Engineer: The target is a DUF1330 domain-containing protein from Alphaproteobacteria: MIYATVELTITAPESFAAYGAKAGPALSKYGGQPIAMSGEAIRIEGDAPVPSRAVILSFPDKEAALGWINDPEFAEIHALRRGSGQSEILLLA

The starting minibinder is: SNEIVKFYKENDEFLLELARSLVKKYGEDAAFWAAMTMAGSGAPPDMSREEIIAAYEEIAEEYKRMQ

Folding the sequences together gives this model.
Amino acid sequence: MIYATVELTITAPESFAAYGAKAGPALSKYGGQPIAMSGEAIRIEGDAPVPSRAVILSFPDKEAALGWINDPEFAEIHALRRGSGQSEILLLA
Amino acid sequence: SNEIVKFYKENDEFLLELARSLVKKYGEDAAFWAAMTMAGSGAPPDMSREEIIAAYEEIAEEYKRMQ
């Protein structure tokens, strides 16, 4: 089991809603699961802006997580997320 | 699976409209949480549209209660 942090700053809510409706197949194919989420995250230390939404994802392993983000079958879906604002994703390898 | 990918392609308008409806009723966070939780479960291809709507609403309501 491996985890990824996702920090989203959403500036186009309709584009993000379209992403949400279409993101399922990519997660399912690679065994990805949301295990925590907050739209009201609190920065406890540091000066960086607080994201609109923070998510913790799990994947079976590193190869599954990298498959999820890099599979060309889902590139258009990931583009919807990226076009909805700013996304930062770290895999905790 | 291939069945899950096929389901989402064949039902994309239904799921988009459902997502928009949940955003209006529960807000963006709860709607997004419901969609991702259902996707992670792998269950939707085996469900009727009525069952999917009910499950999405139940998950969104539970998310709101946990906040």

Analyst: Every structure and binding outcome here is computed, and none is measured.

Engineer: Is changing the binder's glycine 40 to alanine an upgrade?

Analyst: No, it is predicted to be more of a sidegrade. In the binder's second helix, Ala40 keeps glycine's backbone hydrogen bond to target Gln33 and adds packing against it. Neighboring Ala39 loses its hydrogen bond to target Ser28, so gains and losses may cancel. The starting sequence remains the working design.

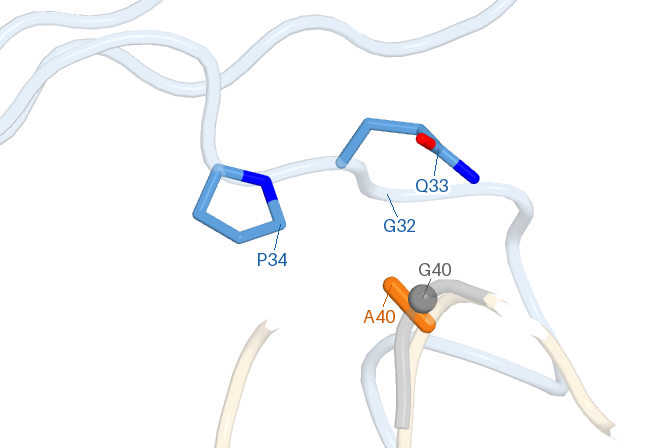
Glycine 40 to alanine, with the old residue gray, the new one orange, and target Gly32, Gln33 and Pro34 blue. Throughout, dashed lines are the polar contacts of just the one model drawn; only those that persist from model to model count as bonds in the text.

Engineer: Does phenylalanine 32 to tyrosine make this a weaker binder?

Analyst: Yes, weaker in the prediction. Phe32, in the second helix, nestles against target Phe16, Tyr19, Gly20, Met37 and Arg53. The candidate has no reliable placement, but a hydroxyl may be costly to bury in that largely nonpolar patch. Phe32 stays.

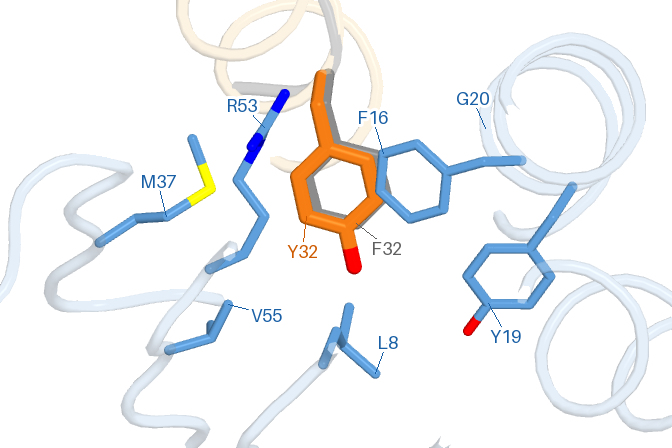
Phenylalanine 32 to tyrosine, among target Phe16, Tyr19, Gly20, Met37 and Arg53.

Engineer: Does aspartate 29 to glutamine improve recognition of the target?

Analyst: No, predicted recognition worsens sharply. Binder Asp29 forms a salt bridge with target Arg53 and a hydrogen bond to the backbone of target Gly39. Where glutamine would sit is uncertain, but it lacks the negative charge, which probably matters here. Asp29 is kept.

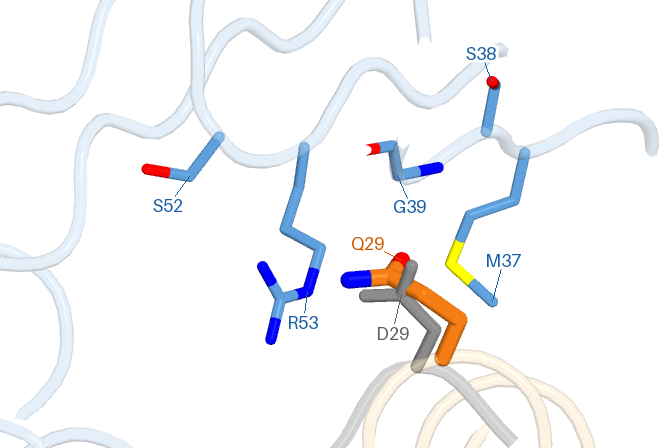
Aspartate 29 to glutamine, near target Met37, Gly39 and Arg53.

Engineer: Is glutamate 28 to lysine bad news for binding?

Analyst: Yes, very bad news, as modeled. Binder Glu28 only grazes target Pro13 and Arg53. Lysine might be repelled by that arginine, although the candidate's structure is too uncertain to show it. The replacement is dropped.

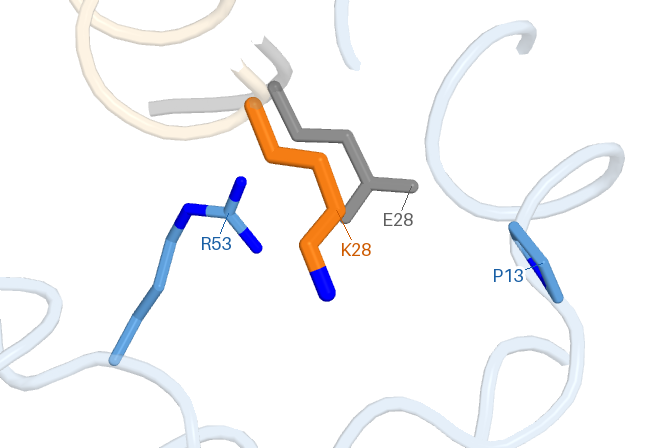
Glutamate 28 to lysine, beside target Pro13 and Arg53.

Engineer: Is phenylalanine 32 to glutamine, together with glycine 40 to tyrosine, an upgrade?

Analyst: No, a predicted downgrade, with no dependable bound arrangement. Glutamine removes the ring lying against target Phe16 and Tyr19, while tyrosine adds bulk near target Gln33. Either could be responsible, and neither is kept.

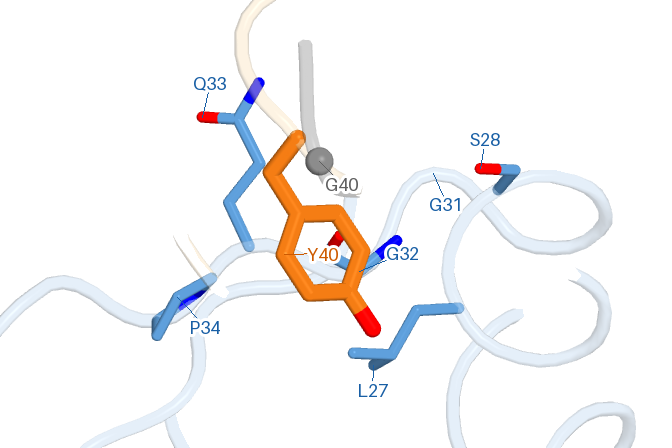
Glycine 40 to tyrosine, overlaid on the earlier design's pose near target Leu27, Ser28 and Gln33.

Engineer: Does glycine 40 to methionine weaken the binder?

Analyst: Yes, it is expected to bind more weakly. A long side chain may be hard to fit where the binder's backbone approaches target Gln33, though the model cannot place it with confidence. The working design is unchanged.

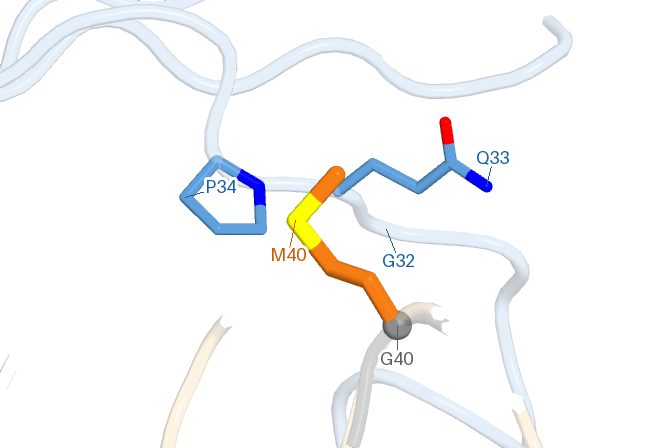
Glycine 40 to methionine, overlaid on the earlier design's pose beside target Gly32, Gln33 and Pro34.

Engineer: Does tyrosine 63 to tryptophan confer better recognition?

Analyst: Yes, computed recognition improves. Both rings reach from the binder's third helix to target Met37. The partner is the same, so the gain may come from a broader ring covering the methionine more fully. Trp63 enters the working design.

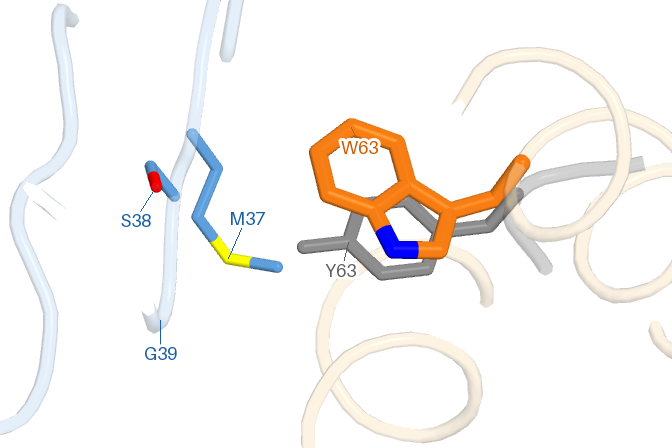
Tyrosine 63 to tryptophan, with target Met37, Ser38 and Gly39.

Engineer: Is alanine 31 to phenylalanine bad news?

Analyst: No, the prediction is very good news. Ala31, in the second helix, has no consistent contact with the target, whereas phenylalanine reaches target Ala17 and Gly20. Those small helix residues plausibly leave room for a ring to lie close. Binder Asp12 also gains a salt bridge with target Lys22, and binder Met36 trades target Gly20 and Ala23 for Val55. Phe31 is carried forward.

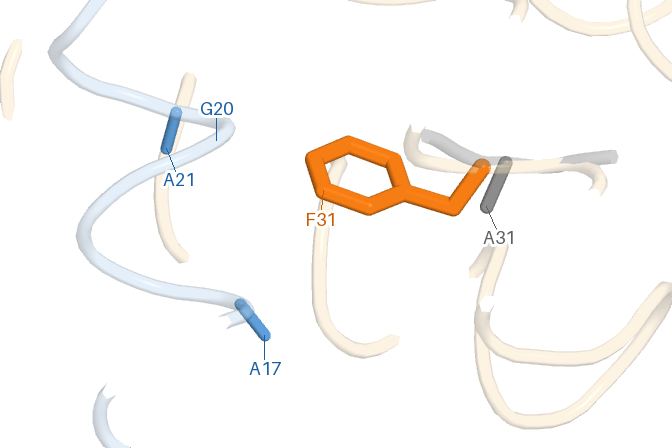
Alanine 31 to phenylalanine, facing target Ala17, Gly20 and Ala21.

Engineer: Is threonine 37 to alanine an upgrade?

Analyst: No, a large predicted downgrade. Binder Thr37 only brushes target Pro34, and the candidate cannot be placed reliably, so the contacts do not explain a loss this big. Thr37 stays.

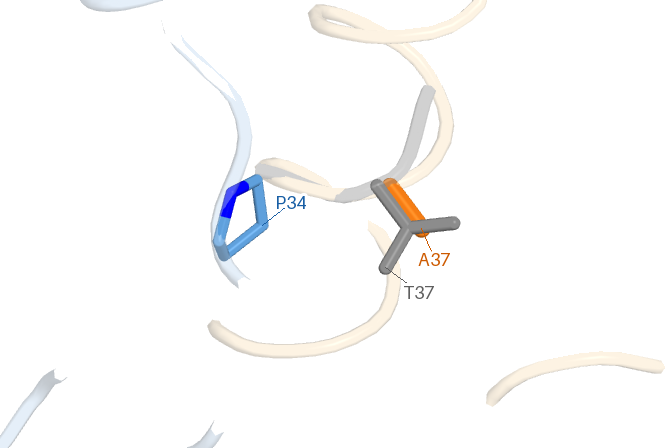
Threonine 37 to alanine, next to target Pro34.

Engineer: Does isoleucine 4 to leucine make binding weaker?

Analyst: Yes, modeled binding is weaker. From the binder's first helix, both residues touch target Pro25 and Ser28, and binder Val5 even gains contact with that proline. The contacts offer no clear cause, though isoleucine's branching may fit better. Ile4 remains.

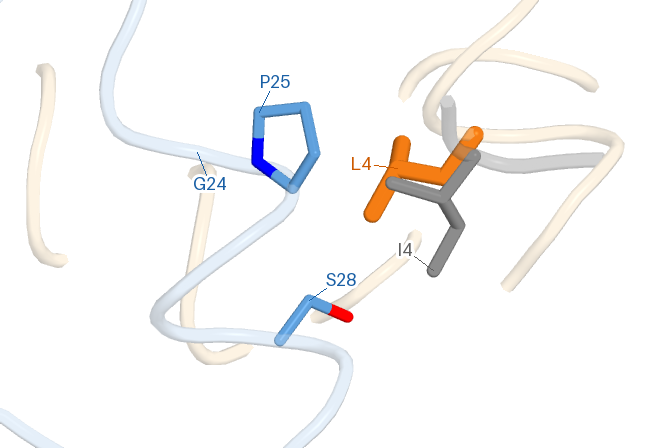
Isoleucine 4 to leucine, by target Gly24, Pro25 and Ser28.

Engineer: Does isoleucine 4 to tyrosine improve recognition?

Analyst: No, predicted recognition becomes far worse. Tyrosine keeps target Ser28 but loses Pro25. Binder Phe31 also parts from target Ala17, and binder Met36 from target Val55, suggesting that the larger ring disturbs how the binder sits. It is set aside.

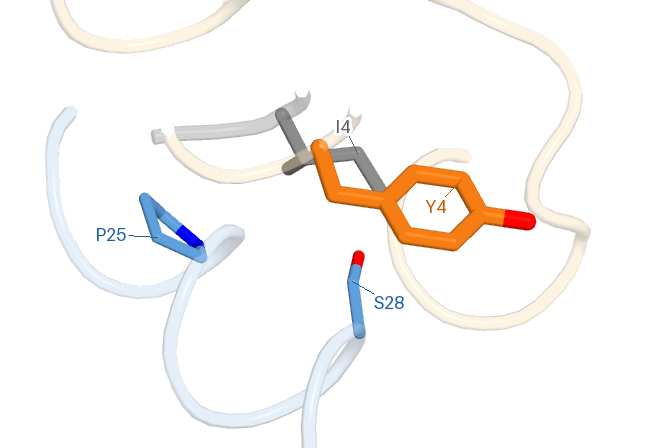
Isoleucine 4 to tyrosine, by target Pro25 and Ser28.

Engineer: Is aspartate 12 to serine, paired with tryptophan 33 to phenylalanine, bad news?

Analyst: Yes, very bad news for expected binding. Serine removes the charge that pairs with target Lys22, and phenylalanine shrinks the ring spanning target Pro34, Ile35, Ala36 and Met37. The new arrangement is uncertain and the two effects cannot be separated. Both replacements are discarded.

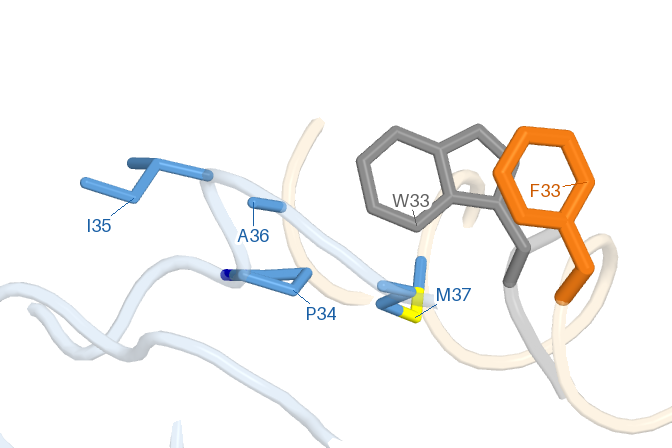
Tryptophan 33 to phenylalanine, along target Pro34 through Met37.

Engineer: Is methionine 36 to phenylalanine an upgrade?

Analyst: No, a steep downgrade in the prediction. Binder Met36 touches target Pro34 and Val55; the ring keeps Pro34 but exchanges Val55 for Ala23 and Leu27. Despite a new salt bridge from binder Glu28 to target Arg53, binder Ile4, Phe31 and Phe32 all lose some packing. A rigid ring may fit less readily than a flexible chain. Met36 is retained.

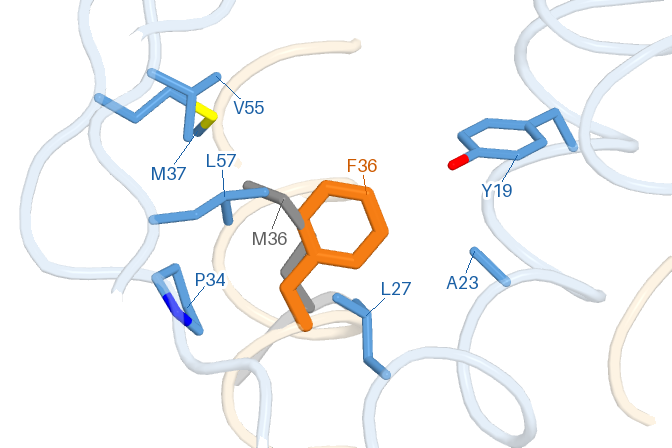
Methionine 36 to phenylalanine, among target Ala23, Leu27, Pro34 and Val55.

Engineer: Do glutamate 28 to leucine and glycine 40 to alanine together make a weaker binder?

Analyst: No, a stronger one, as computed. Where glutamate hardly met the target, Leu28 settles against its nonpolar Ile10, Pro13, Phe16 and Ala17. Binder Ala40 adds packing and a backbone hydrogen bond to target Gln33. Alanine alone made little difference earlier, which hints at leucine, but that was in a different design, so the gain belongs to the pair. Both join the working design.

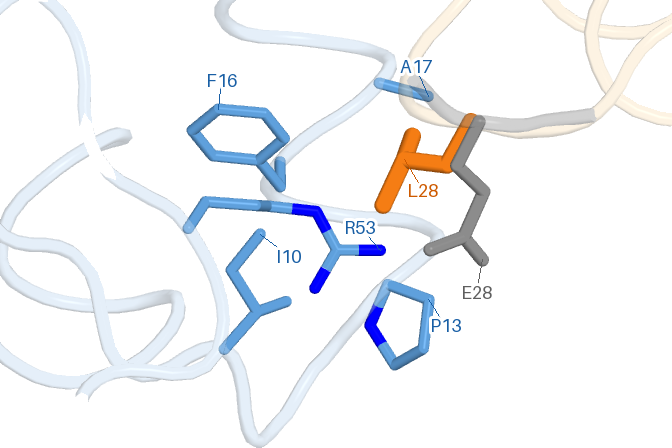
Glutamate 28 to leucine, with target Ile10, Pro13, Phe16, Ala17 and Arg53.

Engineer: Does tryptophan 63 to methionine give improved recognition?

Analyst: No, modeled recognition worsens. Tryptophan rests on target Met37, while the new side chain finds no lasting partner on the target. That fits the idea that a broad ring is useful here. Trp63 stays.

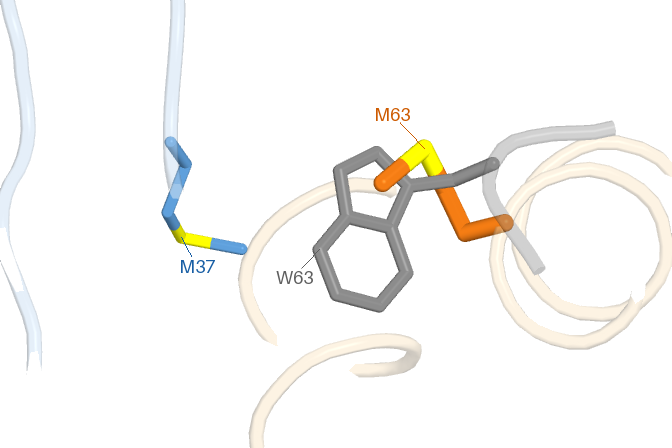
Tryptophan 63 to methionine, opposite target Met37.

Engineer: Is tryptophan 33 to isoleucine bad news for binding?

Analyst: Yes, it is predicted to be very bad news. Tryptophan covers the target strand from Pro34 to Met37, but isoleucine reaches only Met37. Binder Ala40 also loses its hydrogen bond to target Gln33. Being hydrophobic is apparently not enough without the ring's breadth, and Trp33 is kept.

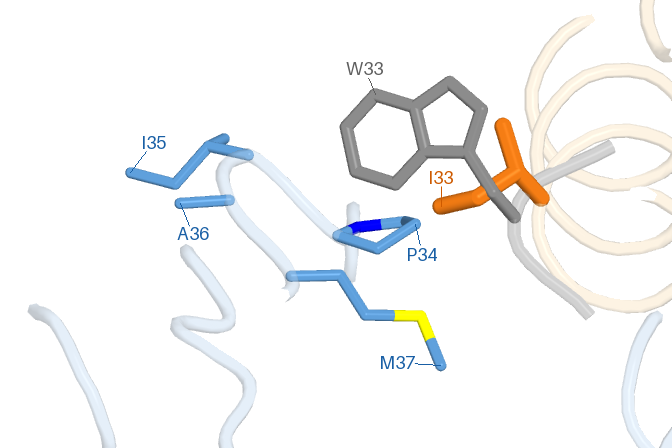
Tryptophan 33 to isoleucine, along target Pro34 through Met37.

Engineer: Is alanine 39 to glycine an upgrade?

Analyst: Yes, a predicted upgrade. Binder Ala39 presses against target Gly24 and Leu27, whereas glycine just skims Gly24 and Ser28. Binder Ala35 gains contact with target Gly20, while binder Ile4 loses target Ser28. Removing the methyl may let the helices settle closer, though the contacts alone do not establish that. Gly39 is adopted.

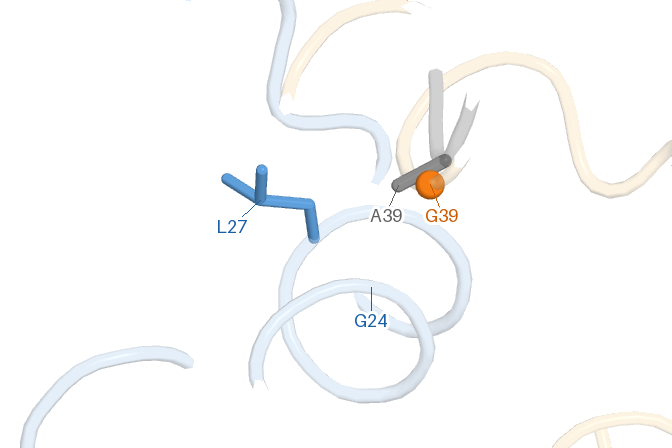
Alanine 39 to glycine, facing target Gly24 and Leu27.

Engineer: Do leucine 28 to tryptophan and alanine 40 to tyrosine weaken binding?

Analyst: Yes, predicted binding is much weaker. Trp28 keeps target Pro13, Phe16 and Ala17 but swaps Ile10 for Arg53. Tyr40 extends beyond target Gln33 to Ser28 and Gly32 and adds hydrogen bonds. Other contacts appear too, yet binder Tyr8, Asp29 and Phe31 lose packing against target Gly24, Arg53 and Ala17, respectively. Bulk at either position may shift the binder out of its better fit. Neither replacement is kept.

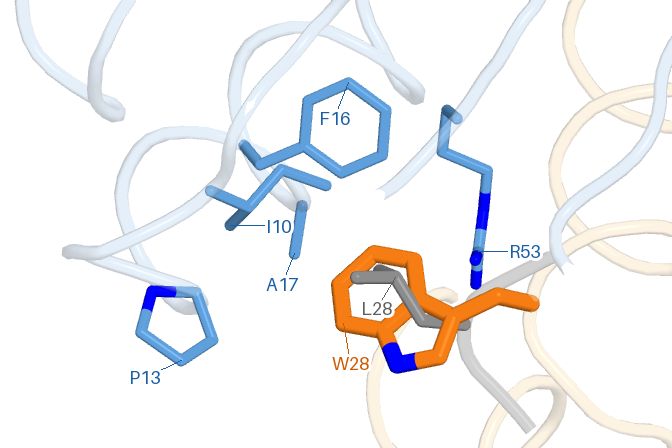
Leucine 28 to tryptophan, with target Ile10, Pro13, Phe16, Ala17 and Arg53.

Engineer: Which design is best overall?

Analyst: The one combining glutamate 28 to leucine, alanine 31 to phenylalanine, alanine 39 to glycine, glycine 40 to alanine and tyrosine 63 to tryptophan. It is predicted to bind far better than the start, and its interface is modeled with confidence.

Its sequence is: SNEIVKFYKENDEFLLELARSLVKKYGLDAFFWAAMTMGASGAPPDMSREEIIAAYEEIAEEWKRMQ

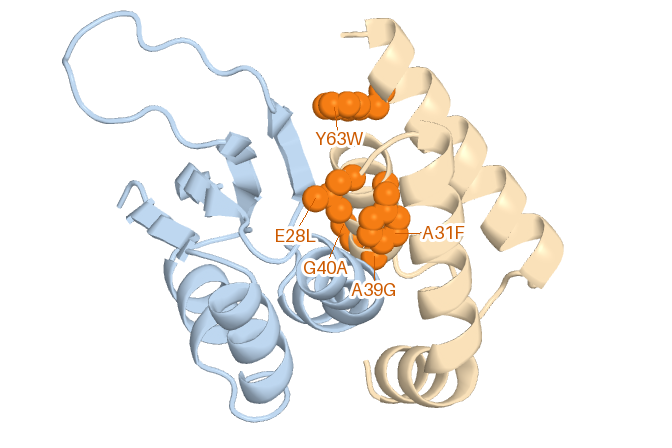
The whole final complex, with the target pale blue, the binder pale orange, and side chains that differ from the start as orange spheres.

Engineer: What does this target want from a binder?

Analyst: The predictions favor a mostly nonpolar face on the binder's second helix. Leu28 fits the patch around target Ile10 and Phe16, while Phe31 and Phe32 lie against the target helix around Gly20. Broad Trp33 covers the target strand from Pro34 to Met37, and flexible Met36 reaches target Leu27, Pro34 and Val55. Asp29 supplies a negative charge for target Arg53, and positions 39 and 40 do best small, as glycine and alanine.

From the third helix, the predictions prefer tryptophan at 63 against target Met37. In the first, Ile4 and Tyr8 meet target Pro25, and Asp12 pairs with target Lys22, though that salt bridge's own value is not isolated.

They disfavor lysine at binder position 28, glutamine at 29, a hydroxyl on the ring at 32, smaller side chains at 33 or 63, phenylalanine at 36, alanine at 37, bulk at 40, and leucine or tyrosine at 4. Added size appears to pay only where the target has room for it.